A surface that combines strands, helices and loops poses a mixed chemical problem. A binder must meet exposed backbone groups with hydrogen bonds, cover nonpolar side chains, and compensate any charges that it shields from water. The surface here belongs to an SgcJ/EcaC family oxidoreductase from Hymenobacter, and the binder is an antibody Fv. All structures and binding outcomes described are computed predictions, not measurements.

Target sequence: MKYLLVLLCLLATARAEAQNAPRAAAATDEAAVRAPIEACLRSWNRHDYTDVASYTTADVDWVTDIGMWWRGREAVQRALQTYHRGMYRHTTLRSEQLTVRLLAPGVALAHQRAYISTYYPPDGIDQEYNRDGDKQLLISYTLLRQQGQWLIAAAQVTGINQVMAAYNPVQEH

Starting antibody: VH: QVQLQESGPGLVAPSQSLSITCTVSGFSLTSYAVNWVRQPPGKGLEWLGMIDTFDLEEYNSALKSRLSISKDNSKSQVFLKMNSLHTDDTARYYCARQYNFAMDYWGQGTTVTVSS VL: DIVLTQSPASLSASVGETVTITCRASGNINNRLAWYQQKQGKSPQLLVYYASRLADGVPSRFSGSGSGTQYSLKINSLQPDDFGSYYCQHIGFGSTFGGGTKLEIK

Predicted starting complex, target first:
Amino acid sequence: MKYLLVLLCLLATARAEAQNAPRAAAATDEAAVRAPIEACLRSWNRHDYTDVASYTTADVDWVTDIGMWWRGREAVQRALQTYHRGMYRHTTLRSEQLTVRLLAPGVALAHQRAYISTYYPPDGIDQEYNRDGDKQLLISYTLLRQQGQWLIAAAQVTGINQVMAAYNPVQEH
Amino acid sequence: QVQLQESGPGLVAPSQSLSITCTVSGFSLTSYAVNWVRQPPGKGLEWLGMIDTFDLEEYNSALKSRLSISKDNSKSQVFLKMNSLHTDDTARYYCARQYNFAMDYWGQGTTVTVSS
Amino acid sequence: DIVLTQSPASLSASVGETVTITCRASGNINNRLAWYQQKQGKSPQLLVYYASRLADGVPSRFSGSGSGTQYSLKINSLQPDDFGSYYCQHIGFGSTFGGGTKLEIK
């Protein structure tokens, strides 16, 4: 009798925790997943990546919209900071849409539609045919929870080709 | 289904402040940017400002000293505040969702009359 | 700030006619231009986005075109329900509307 009551109490508490934990963890995790993405956006808009360690994993991967592949936090910070001393130094990044999906415990995927203001390519040519700017981006983020903190583990930047978007075989929203 | 609904005071005296609430459903304010637009009687549309998915704000440059936009994501509400009202601020006020550089869903609007 | 100049300010036309409304931007807006229809007493409704793409449910007799600083909305075979006001809009870092075009029945 005594051991049966203890066993029933343990089963009841375990079941209650299991029923509530995924829903509460999902809501908390979705809000927490946004924080590193927001911090990254603030670094862009300040043009200062000195705090990149606060929102990325040490081995973060970054793939640009033109296929540059930066591996590791030091490389990512150096590359982004270099561009923000140059062609991005006067740009603003704005977020139009953001979705977050929890793929597994401690693993998230986010997609952000964003756009940046006018900038000049690295060649420095300020001509009408070289007015690449006001780019529209779809950014995929992979995020991992490490020691209670969500961090960007990978970012894949894709330029939206609006001409070709008209031929998308599925609705976007 | 996506819906937006504005709620405001109706009549406000000059020099006072205007507060309007936009309540949204069918989408999350953490997922889409929202814009405010007004229309004086018999006149065209005037953009007032926006708030994005990370609470970054942009305002009409001619009005920005009098405007503020904020939101409460948990209540699905966006707020517009305008200070130092004039009779010229009489208008129908709209909120609208932004997607792909357009306002794809609009509220019905709420009319605000600024009069003594 | 981008300024949009919309022409004409008003237009009278008969059912069955084809009309064109223009919108000129003060600088290149790279097709980030939308068109809205507003019937009297109603909210604006999106017709066209990204200069030329029809919003869901919009009849194919509406079409948008243009690039750079010059944009147009064309309405083929006007129907009674098409009379009202039309606005162009640019969204970028800030936003602006054109002055509007009132389309009236002749």

Numbering runs sequentially along each chain. Antibody residues are labelled heavy or light, and unlabelled residues belong to the target. In the starting model, the heavy chain lies along the strand running from Arg94 to Leu98 and reaches the helix bearing Arg34 and Leu41. The light chain covers Tyr115 and the stretch from Gln162 to Gln171. This design is the current lead until a mutant surpasses it.

Heavy S31E replaces a CDR-H1 serine that hydrogen-bonds to the backbone of Leu98 through both its main chain and its hydroxyl. Against the current lead, the mutant roughly ties on predicted affinity and is not kept. The main-chain bond survives, the hydroxyl bond goes, and light Arg53 gains a salt bridge to Glu172. The serine side chain appears dispensable.

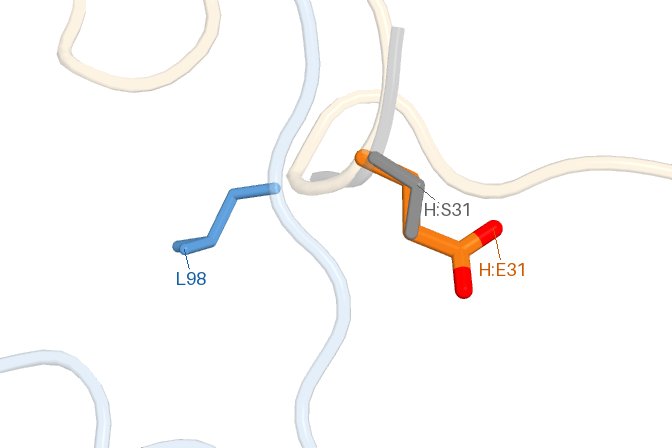
Heavy S31E beside Leu98, with the old side chain in gray, the new one in orange and target residues in blue. Here and below, any dashes link polar atoms that lie close in one sampled model; the description keeps to bonds found in a majority of the models.

Heavy F54R alters a CDR-H2 phenylalanine nestled among Arg34, Ile37, Glu38 and Leu41 of the helix and Ser95 and Leu98 of the strand. With this replacement, the antibody is expected to bind far worse. The model cannot settle on a reliable complex. A charged guanidinium is probably a poor occupant for a recess lined with isoleucine and leucine.

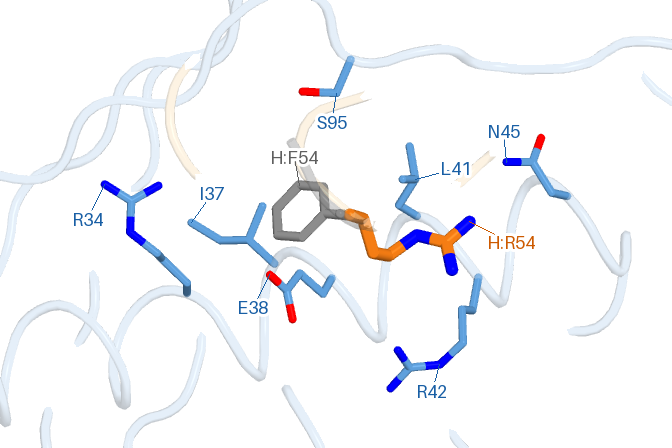
Heavy F54R with Arg34, Ile37, Glu38, Leu41 and Ser95.

Light D56E lengthens a CDR-L2 aspartate that hydrogen-bonds to Gln171. Predicted recognition of the target is essentially intact, and the lead is unchanged. The glutamate makes no lasting contact, which suggests that the original bond is worth little, as is common where water competes freely.

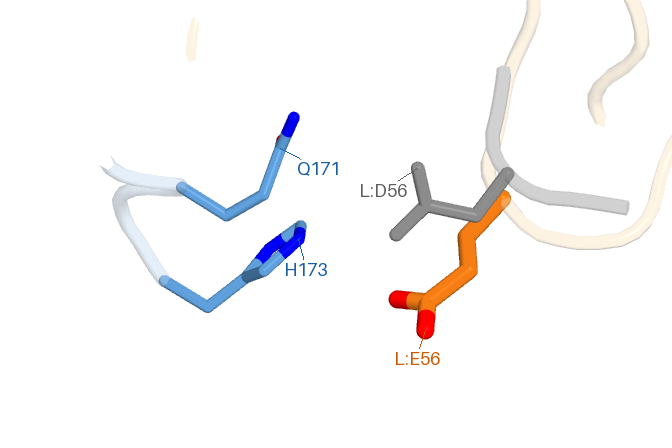
Light D56E with Gln171 and His173.

Heavy F54P puts proline in place of the aromatic ring between the helix and the strand. The prediction classes this mutant as severely affinity-lowering, and it has no dependable binding geometry. Proline is nonpolar, but it likely lacks the reach to cover Ile37 and Leu41, and it may also distort the loop.

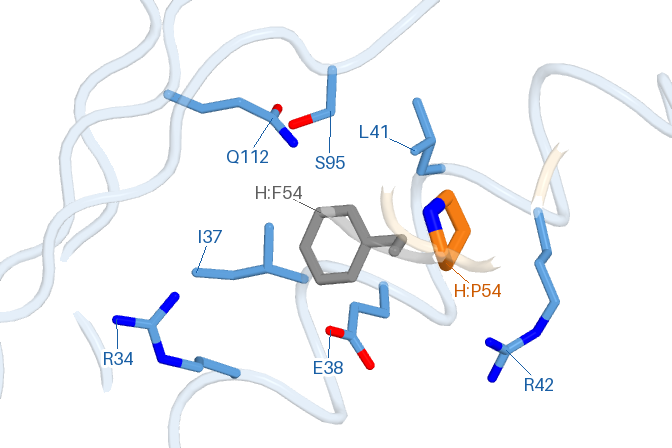
Heavy F54P with Arg34, Ile37, Glu38, Leu41 and Ser95.

Light R53W exchanges a CDR-L2 arginine that hydrogen-bonds to Gln162 and rests against the helical Ala165 and Ala166. Checked in silico, it looks like a downgrade. Tryptophan still covers the alanines but drops the bond to Gln162. Heavy Asp52 gains contact with Ser95, while heavy Gln98, Asn100 and Phe101 lose interactions with Glu96. Arginine may suit this spot because it pairs an aliphatic stem with a flexible polar tip.

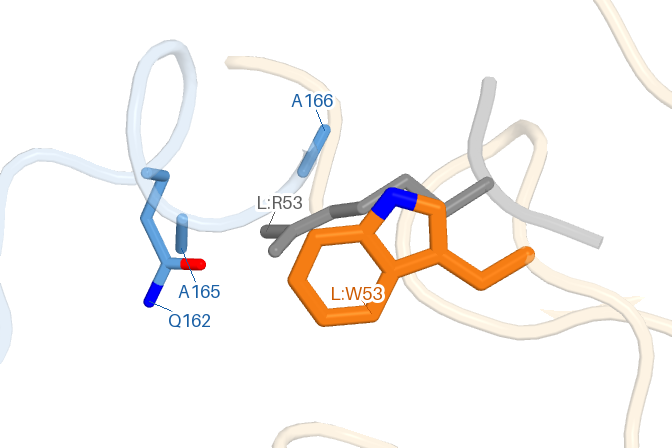
Light R53W with Gln162, Ala165 and Ala166.

Heavy F54Y adds a hydroxyl to the ring that lies against Ile37, Leu41 and Leu98. It yields an antibody predicted to grip the target less firmly than the current lead. Tyrosine keeps the same neighbours and adds a hydrogen bond to the Arg34 backbone, while light Asp56 lets go of Gln171. The new bond may not repay the cost of removing water from the hydroxyl and fitting it into the recess.

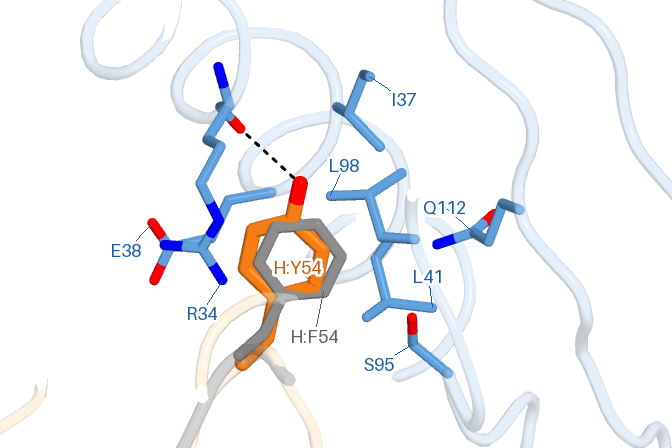
Heavy F54Y with Arg34, Ile37, Glu38, Leu41 and Leu98.

Light D56N neutralizes the aspartate bonded to Gln171. Against the current lead, it about ties on computed affinity and is set aside. Asparagine only grazes Gln171 and His173, and heavy Asp52 picks up contact with Ser95. Taken with the glutamate mutant, this implies that neither the charge nor the bond matters much here.

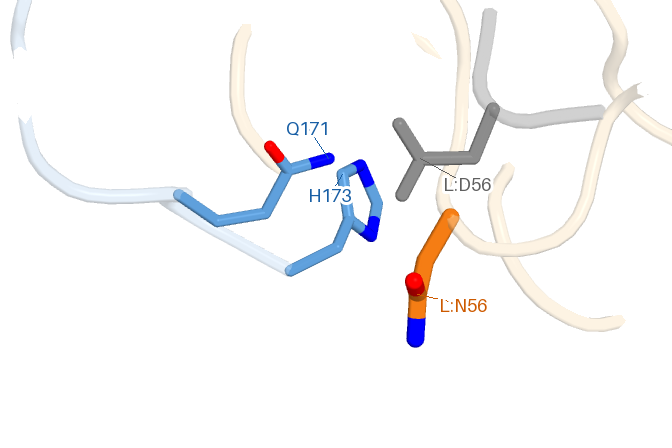
Light D56N with Gln171 and His173.

Heavy A33D + light R53L changes a CDR-H1 alanine whose main chain pairs with that of Glu96, along with the arginine touching Gln162, Ala165 and Ala166. If both replacements are made, binding is predicted to be much worse. No credible complex emerges. Aspartate could repel Glu96, and leucine cannot bond to Gln162, but their effects cannot be separated.

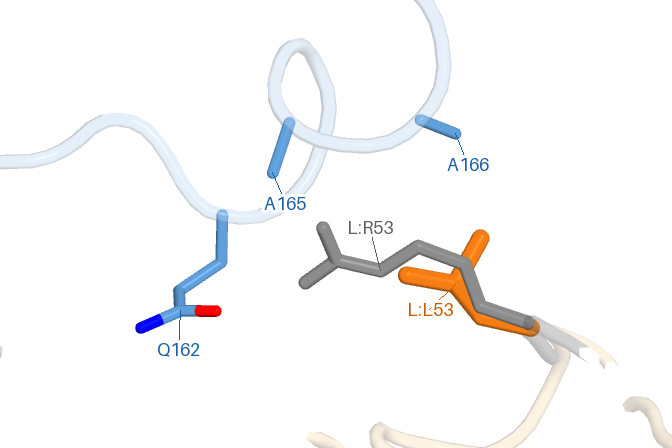
Light R53L with Gln162, Ala165 and Ala166.

Heavy D52N converts a CDR-H2 aspartate lying against Arg94 into its amide. Modelled recognition is far poorer, and the antibody's placement becomes uncertain. Since size hardly changes, the carboxylate probably matters, either by complementing Arg94 or by organizing its own loop. The same exchange is harmless at light Asp56, so how conservative a replacement is depends on its surroundings.

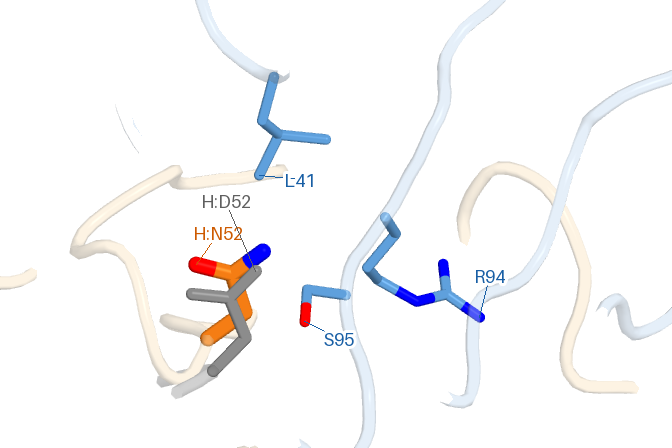
Heavy D52N with Leu41, Arg94 and Ser95.

Heavy T53R replaces a CDR-H2 threonine that hydrogen-bonds to Ser95, touches Gln97 and bonds through its main chain to Arg34. The mutant is predicted to be strongly affinity-lowering, with no trustworthy arrangement on the target. A long cationic side chain probably cannot fit where threonine sits so close to the strand.

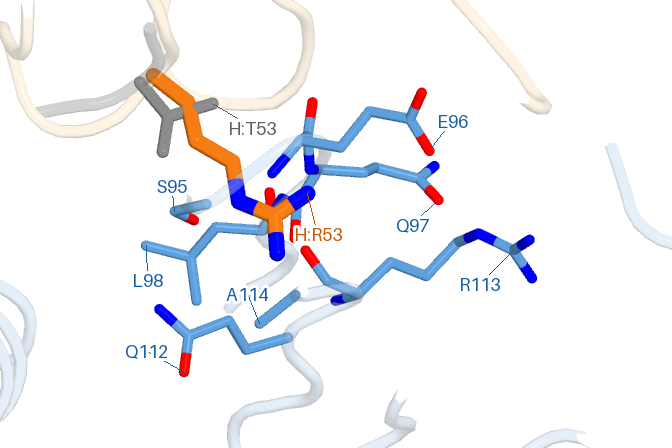
Heavy T53R, overlaid on the earlier design's pose, with Ser95, Glu96, Gln97, Leu98 and Arg113.

Heavy Y32S + F54R shortens a CDR-H1 tyrosine that lies against Gln97 and hydrogen-bonds to it, and replaces the phenylalanine beside Ile37 and Leu41. In silico, the pair looks like a major downgrade, and no convincing complex forms. Heavy F54R does as much alone, so nothing can be concluded about the serine.

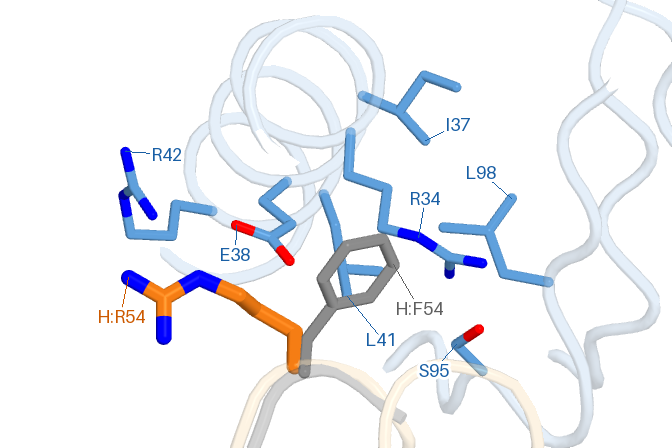
Heavy F54R in the double mutant, with Arg34, Ile37, Glu38, Leu41 and Leu98.

Heavy A33Y enlarges the alanine paired with the Glu96 backbone. The resulting antibody is expected to hold the target far less firmly than the current lead, and its position is unresolved. Main-chain pairing demands close approach, which tyrosine probably blocks. Crowding could also contribute in the earlier aspartate mutant.

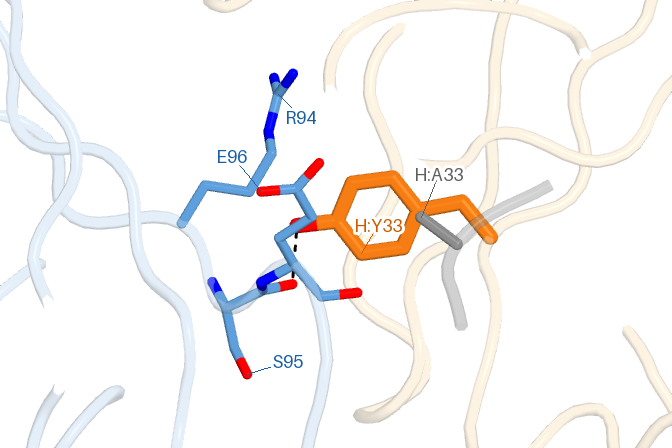
Heavy A33Y with Arg94, Ser95 and Glu96.

Heavy T53S + Q98R trims the threonine touching Arg34, Ser95 and Gln97, and changes a CDR-H3 glutamine that contacts and hydrogen-bonds to Glu96. Against the current lead, the mutant loses heavily on predicted affinity. The model offers no secure complex to inspect. Arginine might seem a natural partner for Glu96, yet its bulk, the missing threonine methyl, or both may upset the fit.

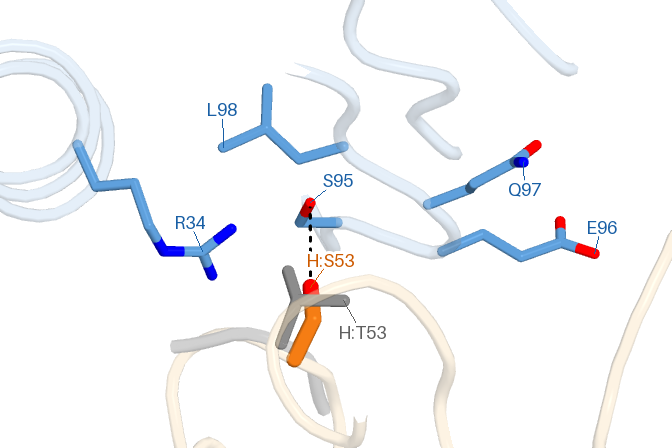
Heavy T53S with Arg34, Ser95, Glu96, Gln97 and Leu98.

Heavy T53N + Y99R alters the same threonine and a CDR-H3 tyrosine that touches Gln97, Arg113 and His173 and hydrogen-bonds to Glu172. With both in place, the antibody is predicted to bind worse. The asparagine keeps the bonds to Arg34 and Ser95 but leaves Gln97, and the arginine engages only His173. Heavy Ala33 and Gln98 both lose hold of Glu96. A looser fit along the strand is a plausible cause, and either replacement could be responsible.

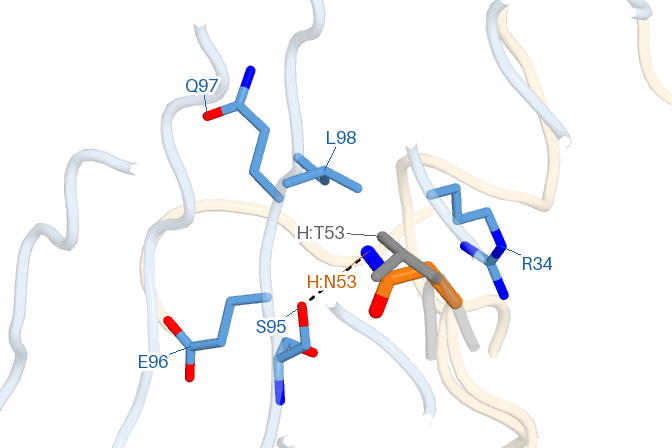
Heavy T53N with Arg34, Ser95, Glu96, Gln97 and Leu98.

Heavy D104E + light F93W changes a CDR-H3 aspartate with no persistent target contact and a CDR-L3 phenylalanine lying across Thr92, Arg94, Tyr115, Ile116 and Ser117. Predicted recognition is better, and this mutant becomes the current lead. Tryptophan touches the same residues, while the glutamate stays clear of the target. Heavy Asp52 and Thr53 gain bonds to the Ser95 backbone, although heavy Gln98 and Asn100 lose theirs to Glu96. The broader ring may cover its patch more fully, but an indirect effect of the glutamate cannot be excluded.

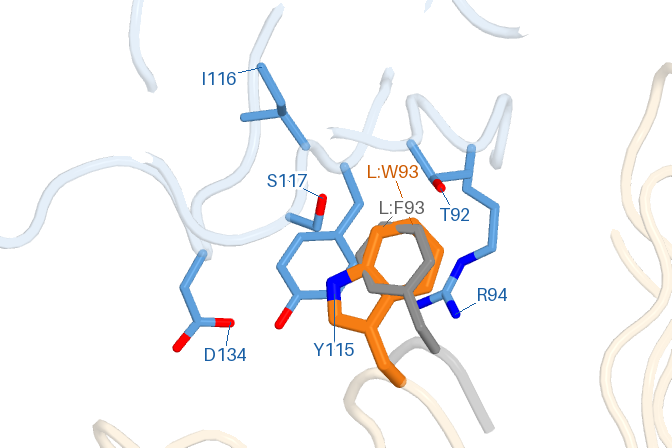
Light F93W with Thr92, Arg94, Tyr115, Ile116 and Ser117.

Heavy F54Q + light G92A replaces the ring between helix and strand, together with a CDR-L3 glycine whose main chain now bonds to Arg94. The prediction marks the mutant as sharply affinity-lowering relative to the new lead. Glutamine reaches only Glu38 and Leu41, and the alanine's main chain bonds to Tyr115 instead of Arg94. Heavy-chain bonds to Glu96 return, but heavy Thr53 loses a bond to Ser95 and light Arg32 one to Asp134. An underfilled recess would fit the other results at heavy position 54, though the alanine may share the blame.

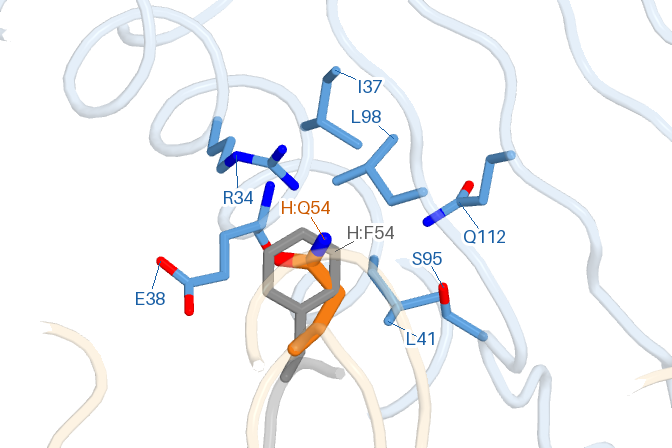
Heavy F54Q with Arg34, Ile37, Glu38, Leu41 and Leu98.

Heavy F101I exchanges a CDR-H3 phenylalanine resting on the strand residues Tyr115 and Gln136. Checked in silico, it looks like an upgrade, and it is kept. Isoleucine retains both partners. Heavy Ala33 now nestles against Glu96, heavy Gln98 regains its bond to that residue, and heavy Tyr99 switches from the side chain of Glu172 to its backbone. Heavy Leu56 leaves Arg94, and light Arg53 leaves Ala165. The smaller, branched side chain may let the neighbouring loops settle closer to the strand.

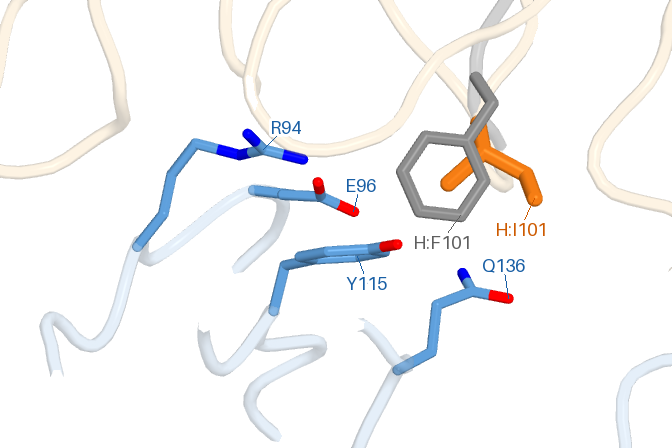
Heavy F101I with Arg94, Glu96, Tyr115 and Gln136.

The best design overall carries heavy F101I + D104E and light F93W. It is predicted to bind far better than the starting antibody, and its interface is modelled with confidence.

Final antibody: VH: QVQLQESGPGLVAPSQSLSITCTVSGFSLTSYAVNWVRQPPGKGLEWLGMIDTFDLEEYNSALKSRLSISKDNSKSQVFLKMNSLHTDDTARYYCARQYNIAMEYWGQGTTVTVSS VL: DIVLTQSPASLSASVGETVTITCRASGNINNRLAWYQQKQGKSPQLLVYYASRLADGVPSRFSGSGSGTQYSLKINSLQPDDFGSYYCQHIGWGSTFGGGTKLEIK

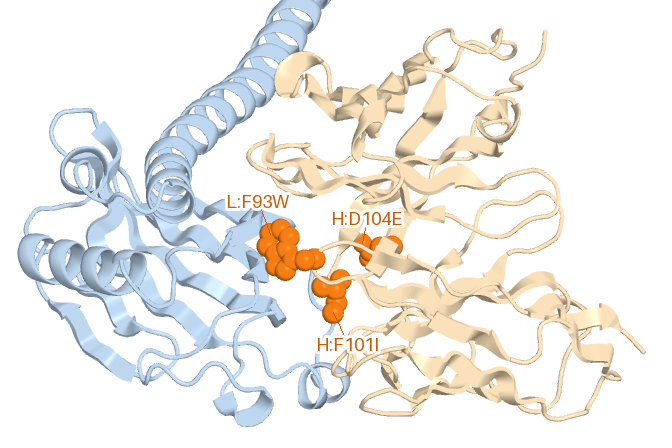
The final complex, with the target in pale blue, the antibody in pale orange and the side chains that differ from the start as orange spheres.

The predictions favor a binder that closely follows the strand from Arg94 to Leu98 and fills the recess beside it. That means phenylalanine at heavy position 54 against Ile37, Leu41 and Leu98, a small alanine at heavy 33 by Glu96, a compact threonine at heavy 53 by Ser95, and aspartate at heavy 52 by Arg94. Around Tyr115, they favor isoleucine over phenylalanine at heavy 101, and tryptophan at light 93, which is tested only alongside heavy D104E. At light 53, arginine is preferred to tryptophan near Ala166, while heavy 31 and light 56 tolerate the polar replacements tried.

The changes to avoid, by the same predictions, are polar groups or proline in the phenylalanine recess, bulky side chains where the heavy loops hug the strand, and loss of the carboxylate beside Arg94. In these models an added hydrogen bond does not by itself make a better design, and a close fit appears to count for more.